# Shaping a nanobody against a bacterial L-rhamnose mutarotase

A tryptophan sits amid the charged side chains of a helical patch on bacterial L-rhamnose mutarotase, the target of this nanobody. Neighbouring strands and a loop complete the site. All structures and binding outcomes here came from computation, not measurement.

Target: MKSMSPVGSVLKLRPNCYEEYKRRHDGLWPELADLMRENGINMVIYRFEDFIFCYGTAPSDEMWERVNRHSISQRWNEYMKDVLETDKEGKLIVHRLNQAFCFGDFP

Starting nanobody: QVQLVESGGGLVQSGDSLRLSCTASGRLYSGIVMGWYRQAPGKRRELVADILSDGLADYADSVKGRFTISRDNTKDTVYLQMNSLKPEDTAVYYCNAGSFARGLDYWGKGTQVTVSS

The predicted pose of the binder on its target:
């Protein structure tokens, strides 16, 4: 399978914000969940200290772009800014990760 | 490194048309999303329109029916046809080329569009 599109990233929580971060994800907005499901998104998120590690896949780069451009995704990102670090312009700081190794059925 | 160069801006009258062009100085990733944003003085930069590599376009509500985005993938160029211009369309228009999947985000320097009444 060569058409899958993996994305790995790291964000940093604002101090003492993990429980709120978790609560928000446990109550993921239904419209956002539907958008992700419709576009074949799979995602897992892990925490270490104040770091949030996200790995996601989509069937293609295009499915990622459709999800990312959607207004509900933009509203979610805005909503998350008070628990995740932002830059001076108020944009979420996202560190794109290079894939160092892959074994098995993961792309 | 890719640079985006906008052209086609200017001063026009209400009701006029303008066509903006934006060309990349280097080769773009084939799946790149291209688009136009605008920023009026004292306002936040806002999306005007974008277009995926397969031609799927989307528009801000304020420009639907008046503006048309298109692209030529062989020339790494995106266009914005702006018809029935209004004074509220006055802004600096910025070209963007980006990809969430690939972590790409290129911006042009912008071109001024001024619509007088």
């Amino acid at each position: 399978m060569k058409s899958m599109s993996p994305v790995g990233s790291v964000l940093k929580l604002r101090p003492n914000c993990y429980e709120e971060y978790k609560r928000r994800h446990d109550g993921l907005w239904p419209e956002l969940a539907d958008l992700m499901r419709e576009n074949g998104i799979n995602m897992v998120i892990y925490r270490f200290e104040d770091f949030i590690f996200c790995y996601g896949t989509a069937p293609s780069d295009e499915m990622w772009e459709r999800v990312n451009r959607h207004s509900i995704s933009q509203r979610w990102n805005e909503y998350m800014k008070d628990v995740l670090e932002t830059d001076k312009e108020g944009k979420l700081i996202v560190h794109r990760l290079n894939q160092a190794f892959c074994f098995g059925d993961f792309p | 490194q890719v640079q985006l160069v906008e052209s086609g801006g200017g001063l026009v009258q209400s009701g006029d048309s303008l066509r903006l062009s934006c060309t990349a100085s280097g080769r773009l990733y084939s799946g790149i999303v291209m688009g136009w944003y605008r920023q009026a003085p004292g306002k936040r930069r806002e999306l005007v329109a974008d277009i995926l590599s397969d031609g799927l376009a989307d528009y801000a509500d304020s420009v639907k029916g008046r503006f048309t985005i298109s692209r030529d993938n062989t020339k790494d160029t995106v266009y914005l046809q702006m018809n029935s211009l209004k004074p509220e369309d006055t802004a600096v228009y910025y070209c963007n080329a980006g990809s969430f999947a690939r972590g790409l985000d290129y911006w042009g320097k912008g071109t001024q569009v001024t619509v007088s009444s």

Numbering runs sequentially along each chain, without an antibody scheme. Changed residues always belong to the nanobody, and the partners they touch belong to the target. Each round modified the current lead, initially the starting sequence, and was compared with it.

## Round 1

Aspartate 50 to glycine, leucine 56 to tyrosine, phenylalanine 100 to leucine and arginine 102 to lysine came first. Asp50 and Arg102 had formed salt bridges with Arg69 and Asp61, respectively. Phe100 had rested against Trp64 and Asn68, while Leu56 grazed Arg66 and Arg69.

Predicted affinity fell sharply. No reliable binding arrangement emerged, and no single change could be blamed.

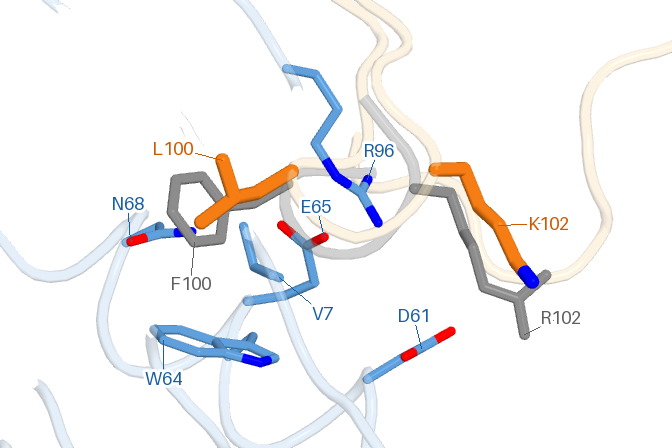
Phenylalanine 100 to leucine and arginine 102 to lysine near Asp61 and Trp64, with old side chains gray, new ones orange and target residues blue. The close-ups each come from a single predicted structure, whose polar contacts are dashed; the text follows the consensus of the predictions, so the two can differ.

## Round 2

Next came aspartate 54 to arginine, phenylalanine 100 to isoleucine, arginine 102 to lysine and glycine 103 to glutamine. Asp54 had paired with Arg66, Phe100 met Trp64, Arg102 paired with Asp61, and Gly103 brushed Arg96.

The variant ranked far lower, its placement uncertain. Losing the aromatic ring may have contributed.

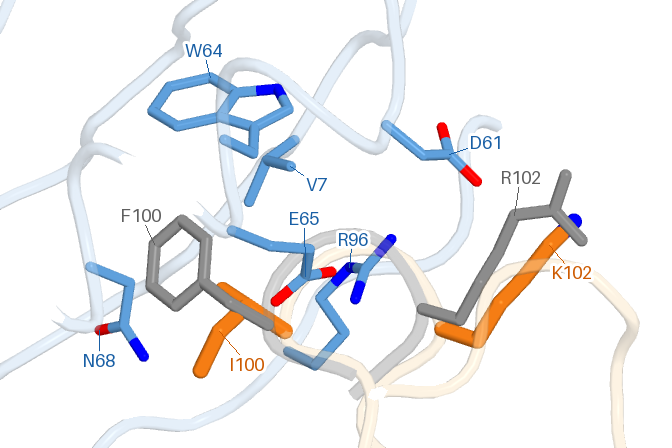
Phenylalanine 100 to isoleucine and arginine 102 to lysine near Trp64 and Asp61, overlaid on the earlier pose.

## Round 3

Aspartate 50 to tyrosine, alone, replaced the CDR2 residue holding Arg69 through a salt bridge and a backbone hydrogen bond.

It was predicted to be strongly deleterious, with no dependable pose. In this background, a ring apparently could not replace the charge pair.

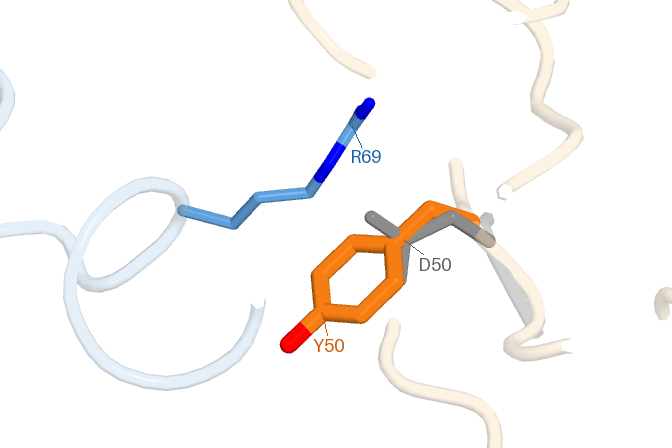
Aspartate 50 to tyrosine beside Arg69.

## Round 4

This round combined aspartate 58 to glutamate, alanine 101 to serine, arginine 102 to alanine and glycine 103 to arginine. Ala101 had nestled against Asp61 and Trp64, and Arg102 paired with Asp61. Asp58 and Gly103 only skimmed Arg69 and Arg96, respectively.

It came out far behind in the prediction and could not be placed reliably. Removing the Asp61 bridge was one possible cause.

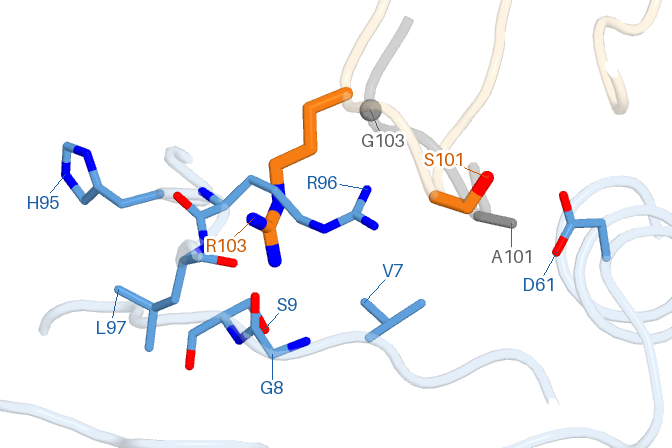
Alanine 101 to serine and glycine 103 to arginine near Asp61 and Arg96, overlaid on the earlier pose.

## Round 5

Alanine 101 to leucine enlarged a CDR3 residue that touched Asp61 and Trp64 and made backbone hydrogen bonds with Glu65 and Arg96.

Predicted affinity fell steeply, leaving no trustworthy pose. A branched, greasy side chain perhaps suited these charged surroundings poorly.

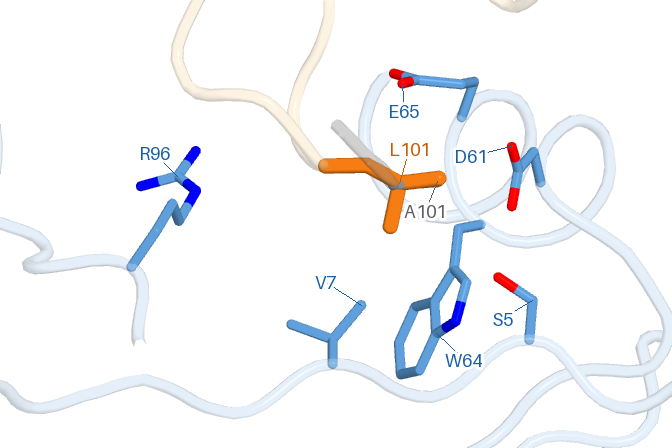
Alanine 101 to leucine near Asp61, Trp64 and Glu65.

## Round 6

Aspartate 50 to isoleucine, aspartate 54 to glutamate, alanine 101 to serine and aspartate 105 to proline went in together. The aspartates had paired with Arg69, Arg66 and Lys91, respectively, and Ala101 met Trp64.

The design ranked much lower, without a settled pose. Deleting two bridging charges plausibly hurt.

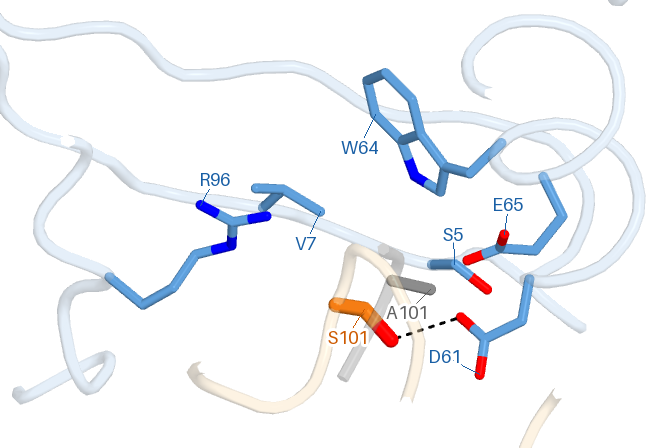
Alanine 101 to serine near Asp61 and Trp64.

## Round 7

The changes were tyrosine 29 to arginine, aspartate 50 to glycine, leucine 52 to serine and arginine 102 to histidine. Tyr29 and Arg102 had engaged Asp61, while Asp50 and Leu52 engaged Arg69.

The set was predicted to be highly deleterious, and its position was unresolved. Disturbing both ends of the helical patch may have been too much.

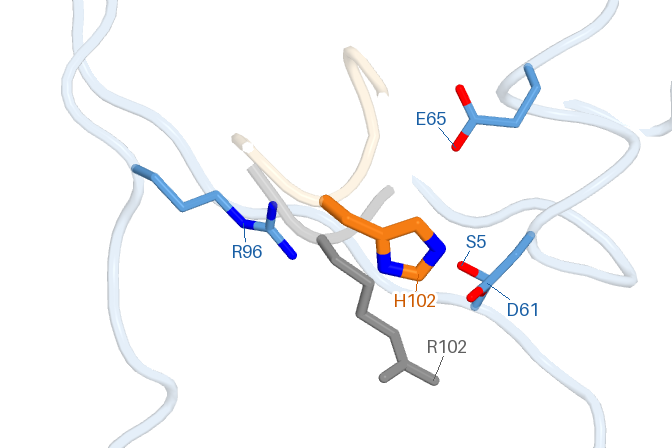
Arginine 102 to histidine near Asp61, overlaid on the earlier pose.

## Round 8

Leucine 52 to phenylalanine and aspartate 58 to glutamate altered residues touching Arg69, the latter only faintly. Alanine 101 to glycine and arginine 102 to glutamate altered two touching Asp61.

The variant came out far behind in the prediction, with no credible pose. Reversing the charge opposite Asp61 could have introduced repulsion.

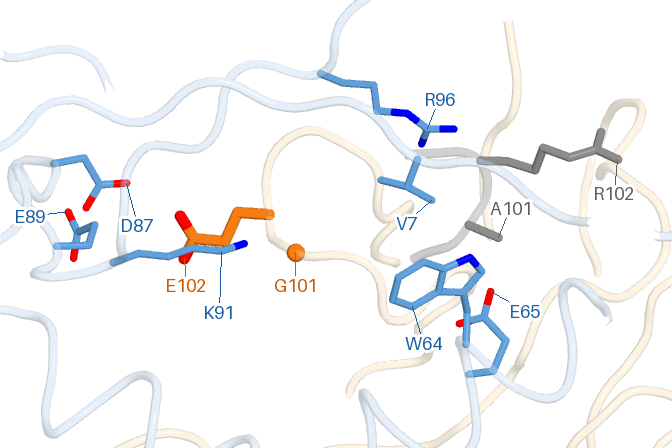
Alanine 101 to glycine and arginine 102 to glutamate near Trp64 and Arg96, overlaid on the earlier pose.

## Round 9

Aspartate 54 to glycine removed a side chain that paired with Arg66 but also lay near the like-charged Glu62.

This was predicted to be neutral and was not kept. Gly54 made no lasting contact, and the nanobody's Ser53 lost its hydrogen bond to Glu62. Attraction and repulsion may have roughly cancelled.

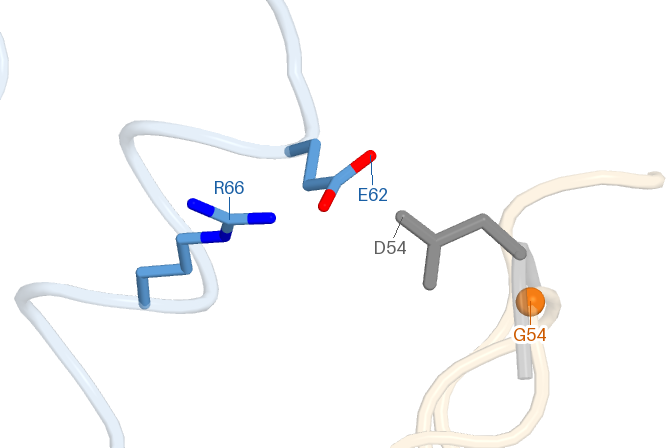
Aspartate 54 to glycine near Glu62 and Arg66.

## Round 10

Arginine 102 to asparagine tested that residue's salt bridge with Asp61 in isolation.

Predicted affinity fell, and the pose became uncertain. A short, neutral amide presumably could not replace the bridge.

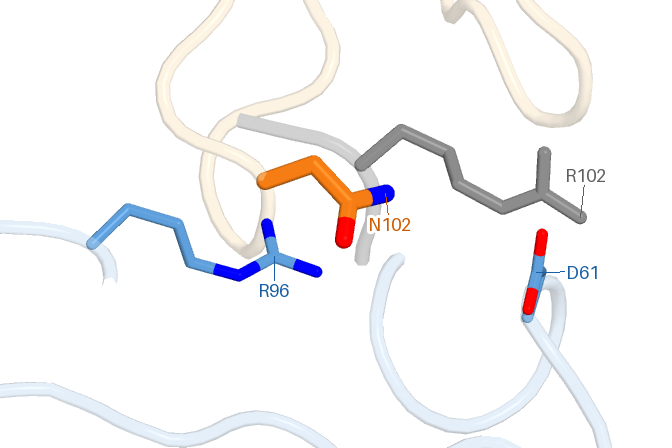
Arginine 102 to asparagine near Asp61 and Arg96, overlaid on the earlier pose.

## Round 11

CDR2 received isoleucine 51 to aspartate, serine 53 to histidine, leucine 56 to glycine and aspartate 58 to tyrosine. Ser53 had hydrogen-bonded to Glu62, and the others lightly touched Arg69.

The result ranked lower and lacked a reliable pose. Those modest contacts did not explain why.

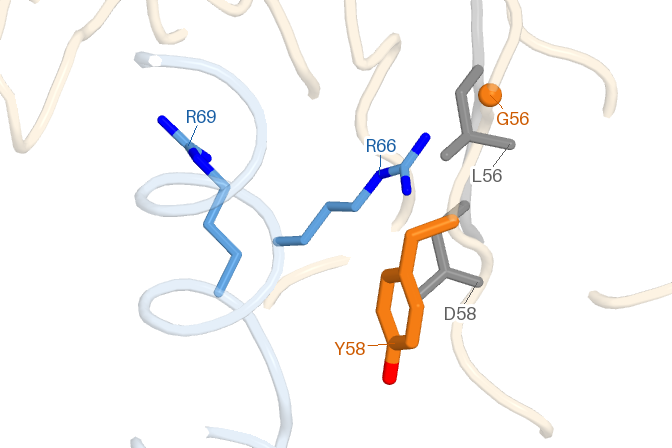
Aspartate 58 to tyrosine and leucine 56 to glycine near Arg66 and Arg69.

## Round 12

Leucine 52 to serine shortened a side chain lying against Arg69.

Predicted affinity held about level, so the current lead stayed. Ser52 only grazed Arg69. The nanobody's Leu56 gained a backbone hydrogen bond to that arginine while Ser53 lost its bond to Glu62, possibly an even trade.

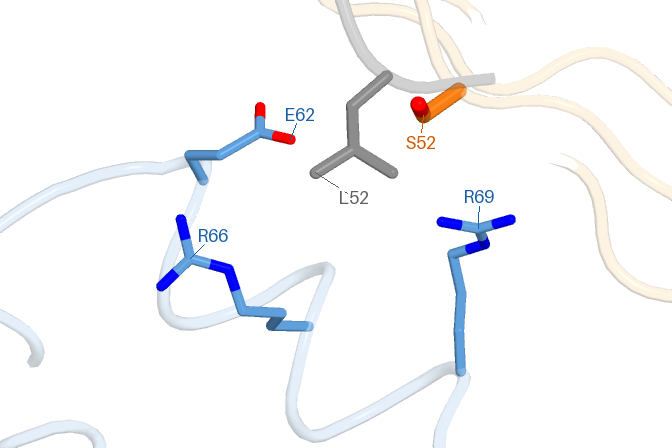
Leucine 52 to serine near Glu62 and Arg69.

## Round 13

Tyrosine 29 to glutamate, aspartate 50 to tyrosine, phenylalanine 100 to tyrosine and alanine 101 to arginine were combined. Tyr29 had hydrogen-bonded to Asp61, Asp50 paired with Arg69, Phe100 met Trp64 and Asn68, and Ala101 met Asp61 and Trp64.

The variant came out ahead in the prediction and became the current lead, carrying all four forward.

Tyr100 kept the old contacts, including backbone hydrogen bonds with Glu65 and Arg96, and added packing against Val7 and Arg96. Arg101 reached Val7 and took over the Asp61 salt bridge from Arg102. Tyr50 lay against Arg69, while Glu29 had no steady partner. The nanobody's Ser53 and Ser99 lost their hydrogen bonds.

Broader packing across helix and strands may have outweighed those losses, though no change earned individual credit. Tyr50 had been strongly disfavored alone, so context apparently mattered.

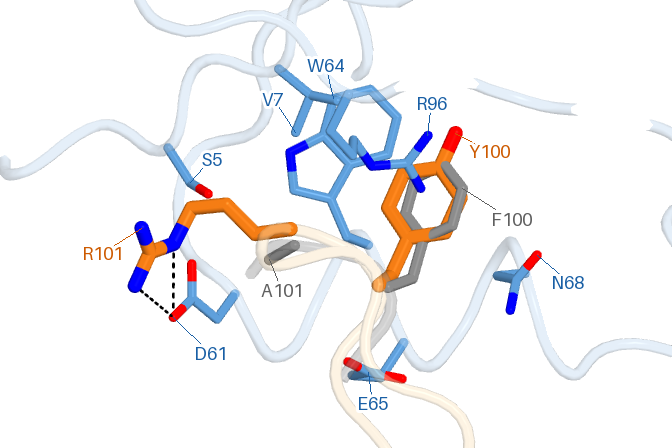
Phenylalanine 100 to tyrosine and alanine 101 to arginine near Val7, Asp61, Trp64 and Arg96.

## Round 14

Methionine 34 to arginine, serine 53 to glycine, glycine 98 to asparagine and arginine 101 to alanine followed. Only Arg101, against Val7 and Asp61, had made substantial contact.

The set was predicted to be neutral and was not adopted. Ala101 regained its original contacts, and the nanobody's Asp54 and Ser99 again bonded to Arg66 and Glu65. These gains perhaps offset the lost Asp61 bridge and fewer contacts with Arg69.

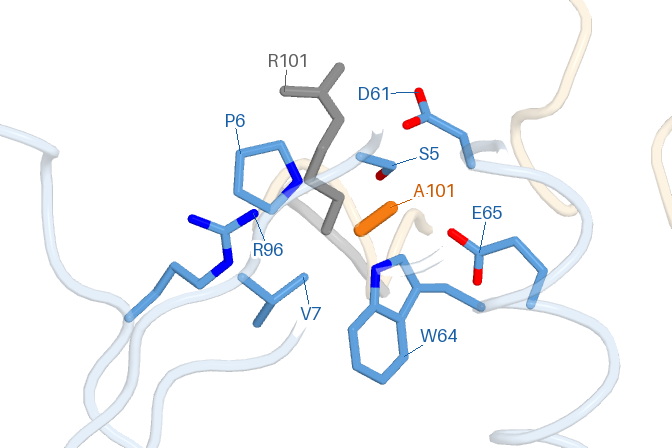
Arginine 101 to alanine near Val7, Asp61 and Trp64.

## Round 15

Valine 33 to tyrosine and tyrosine 50 to glutamate changed two residues against Arg69. Tyrosine 100 to serine and arginine 101 to aspartate changed those against Trp64 and Asp61, respectively.

Predicted affinity fell heavily, with no convincing pose. Losing the ring and putting an acid opposite Asp61 were both suspects.

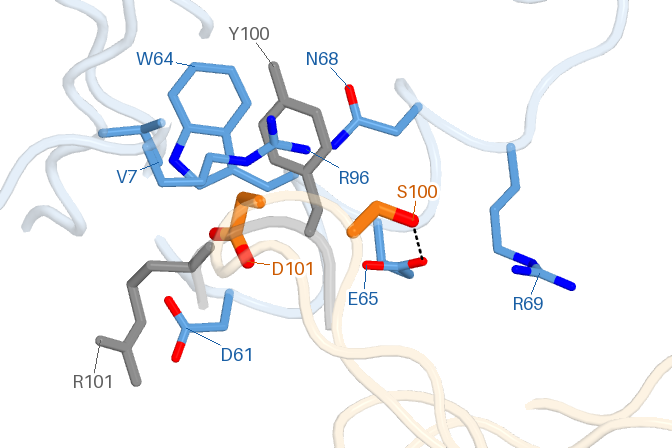
Tyrosine 100 to serine and arginine 101 to aspartate near Trp64 and Asp61.

## Round 16

This round brought leucine 56 to glutamine, serine 99 to asparagine, tyrosine 100 to serine and arginine 102 to isoleucine. Leu56 had leaned on Glu62 and Tyr100 spanned helix and strands, while Ser99 and Arg102 made only glancing contacts.

It ranked far lower and could not be positioned reliably. Serine probably covered too little of Tyr100's surface.

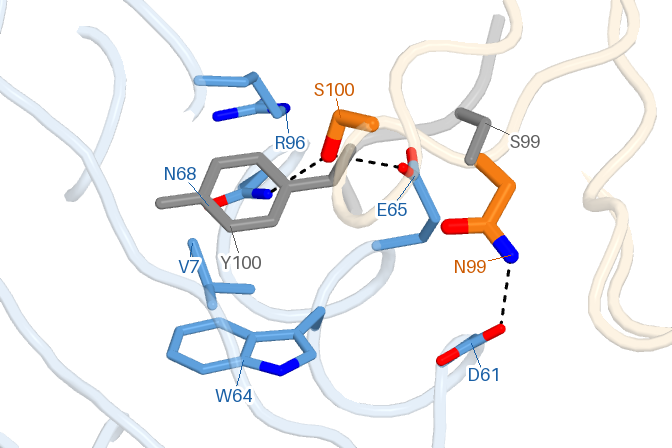
Tyrosine 100 to serine and serine 99 to asparagine near Trp64 and Glu65.

## Round 17

Leucine 52 to proline and leucine 56 to lysine replaced two residues against Glu62. Asparagine 96 to aspartate altered a hydrogen-bond partner of Arg69, and tyrosine 100 to threonine removed the ring beside Trp64.

The combination was predicted to be severely deleterious, its pose unresolved. Lost packing or a proline-distorted CDR2 could have been responsible.

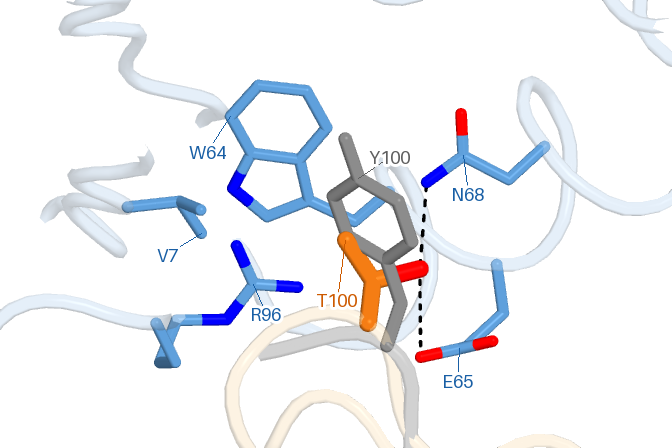
Tyrosine 100 to threonine near Val7, Trp64 and Arg96.

## Round 18

Leucine 52 to phenylalanine, leucine 56 to tyrosine, asparagine 96 to glutamate and tyrosine 100 to histidine revisited those positions, whose partners included Glu62, Arg69 and Trp64.

The design came out behind in the prediction. Phe52 touched Glu62 and Glu65, Tyr56 met Arg66, and Glu96 formed a salt bridge with Arg69. His100 hydrogen-bonded to Arg96 but no longer packed against it or Val7, a loss that may have outweighed the new polar contacts.

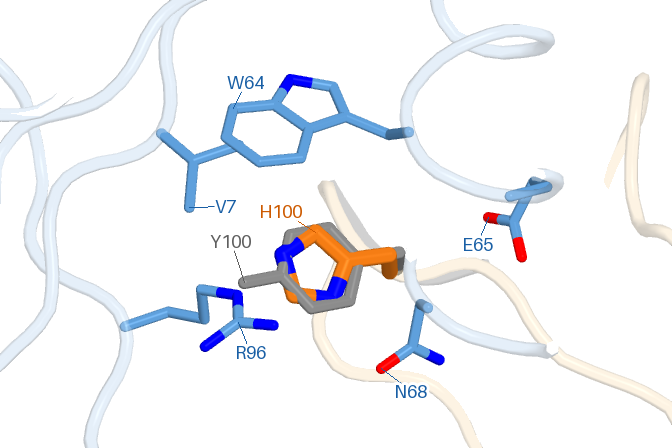
Tyrosine 100 to histidine near Val7, Trp64 and Arg96.

## Round 19

Leucine 52 to phenylalanine was tried alone, replacing a side chain resting on Glu62.

Predicted affinity rose, and the change was kept. Phe52 covered both Glu62 and Glu65, probably by laying its ring across their nonpolar stems. Its companion changes had likely masked this benefit in round 18.

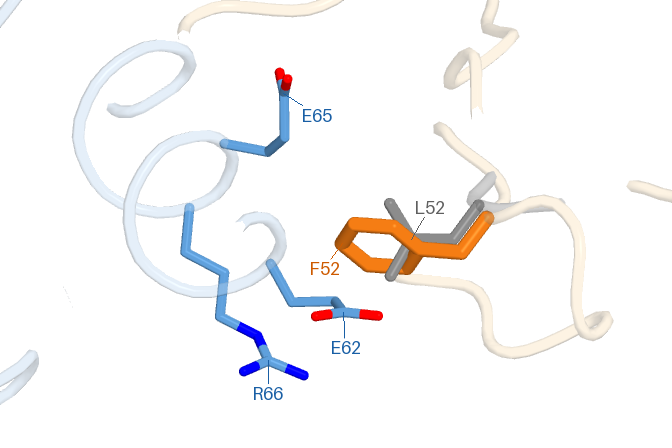
Leucine 52 to phenylalanine near Glu62, Glu65 and Arg66.

## What the predictions favor

The best design carried Glu29, Tyr50, Phe52, Tyr100 and Arg101. It ranked far higher than the start, with moderate confidence in its predicted interface.

Final nanobody: QVQLVESGGGLVQSGDSLRLSCTASGRLESGIVMGWYRQAPGKRRELVAYIFSDGLADYADSVKGRFTISRDNTKDTVYLQMNSLKPEDTAVYYCNAGSYRRGLDYWGKGTQVTVSS

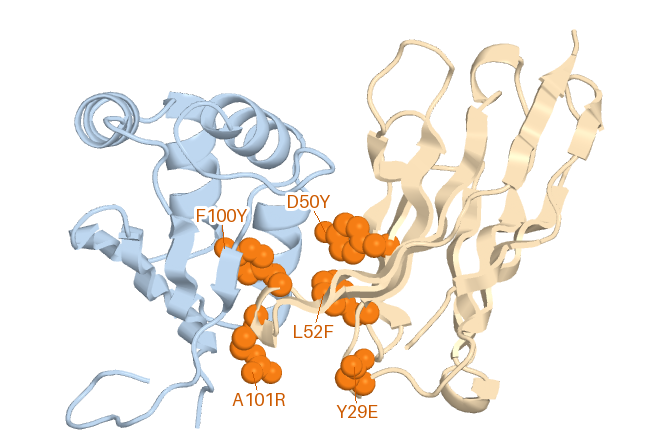
The final complex, with the target pale blue, the nanobody pale orange and changed side chains as orange spheres.

The predictions favor a large aromatic residue at nanobody position 100, with tyrosine spanning the target's Val7, Trp64, Asn68 and Arg96. Position 52 benefits from phenylalanine over Glu62 and Glu65. The target's Asp61 appears to prefer a nearby arginine at 101 or 102, although round 14 did without that salt bridge.

In the final model, nanobody Val33, Tyr37, Tyr50 and Asn96 surround the target's Arg69, and Asp105 pairs with Lys91. Nanobody Asp54 remains near the like-charged Glu62, and looked dispensable in the starting design.

The predictions disfavor leucine at 101 and tyrosine at 50 as lone changes to the starting sequence. Acids at 101 or 102 and non-aromatic residues at 100 also look best avoided, though they appeared only alongside other changes.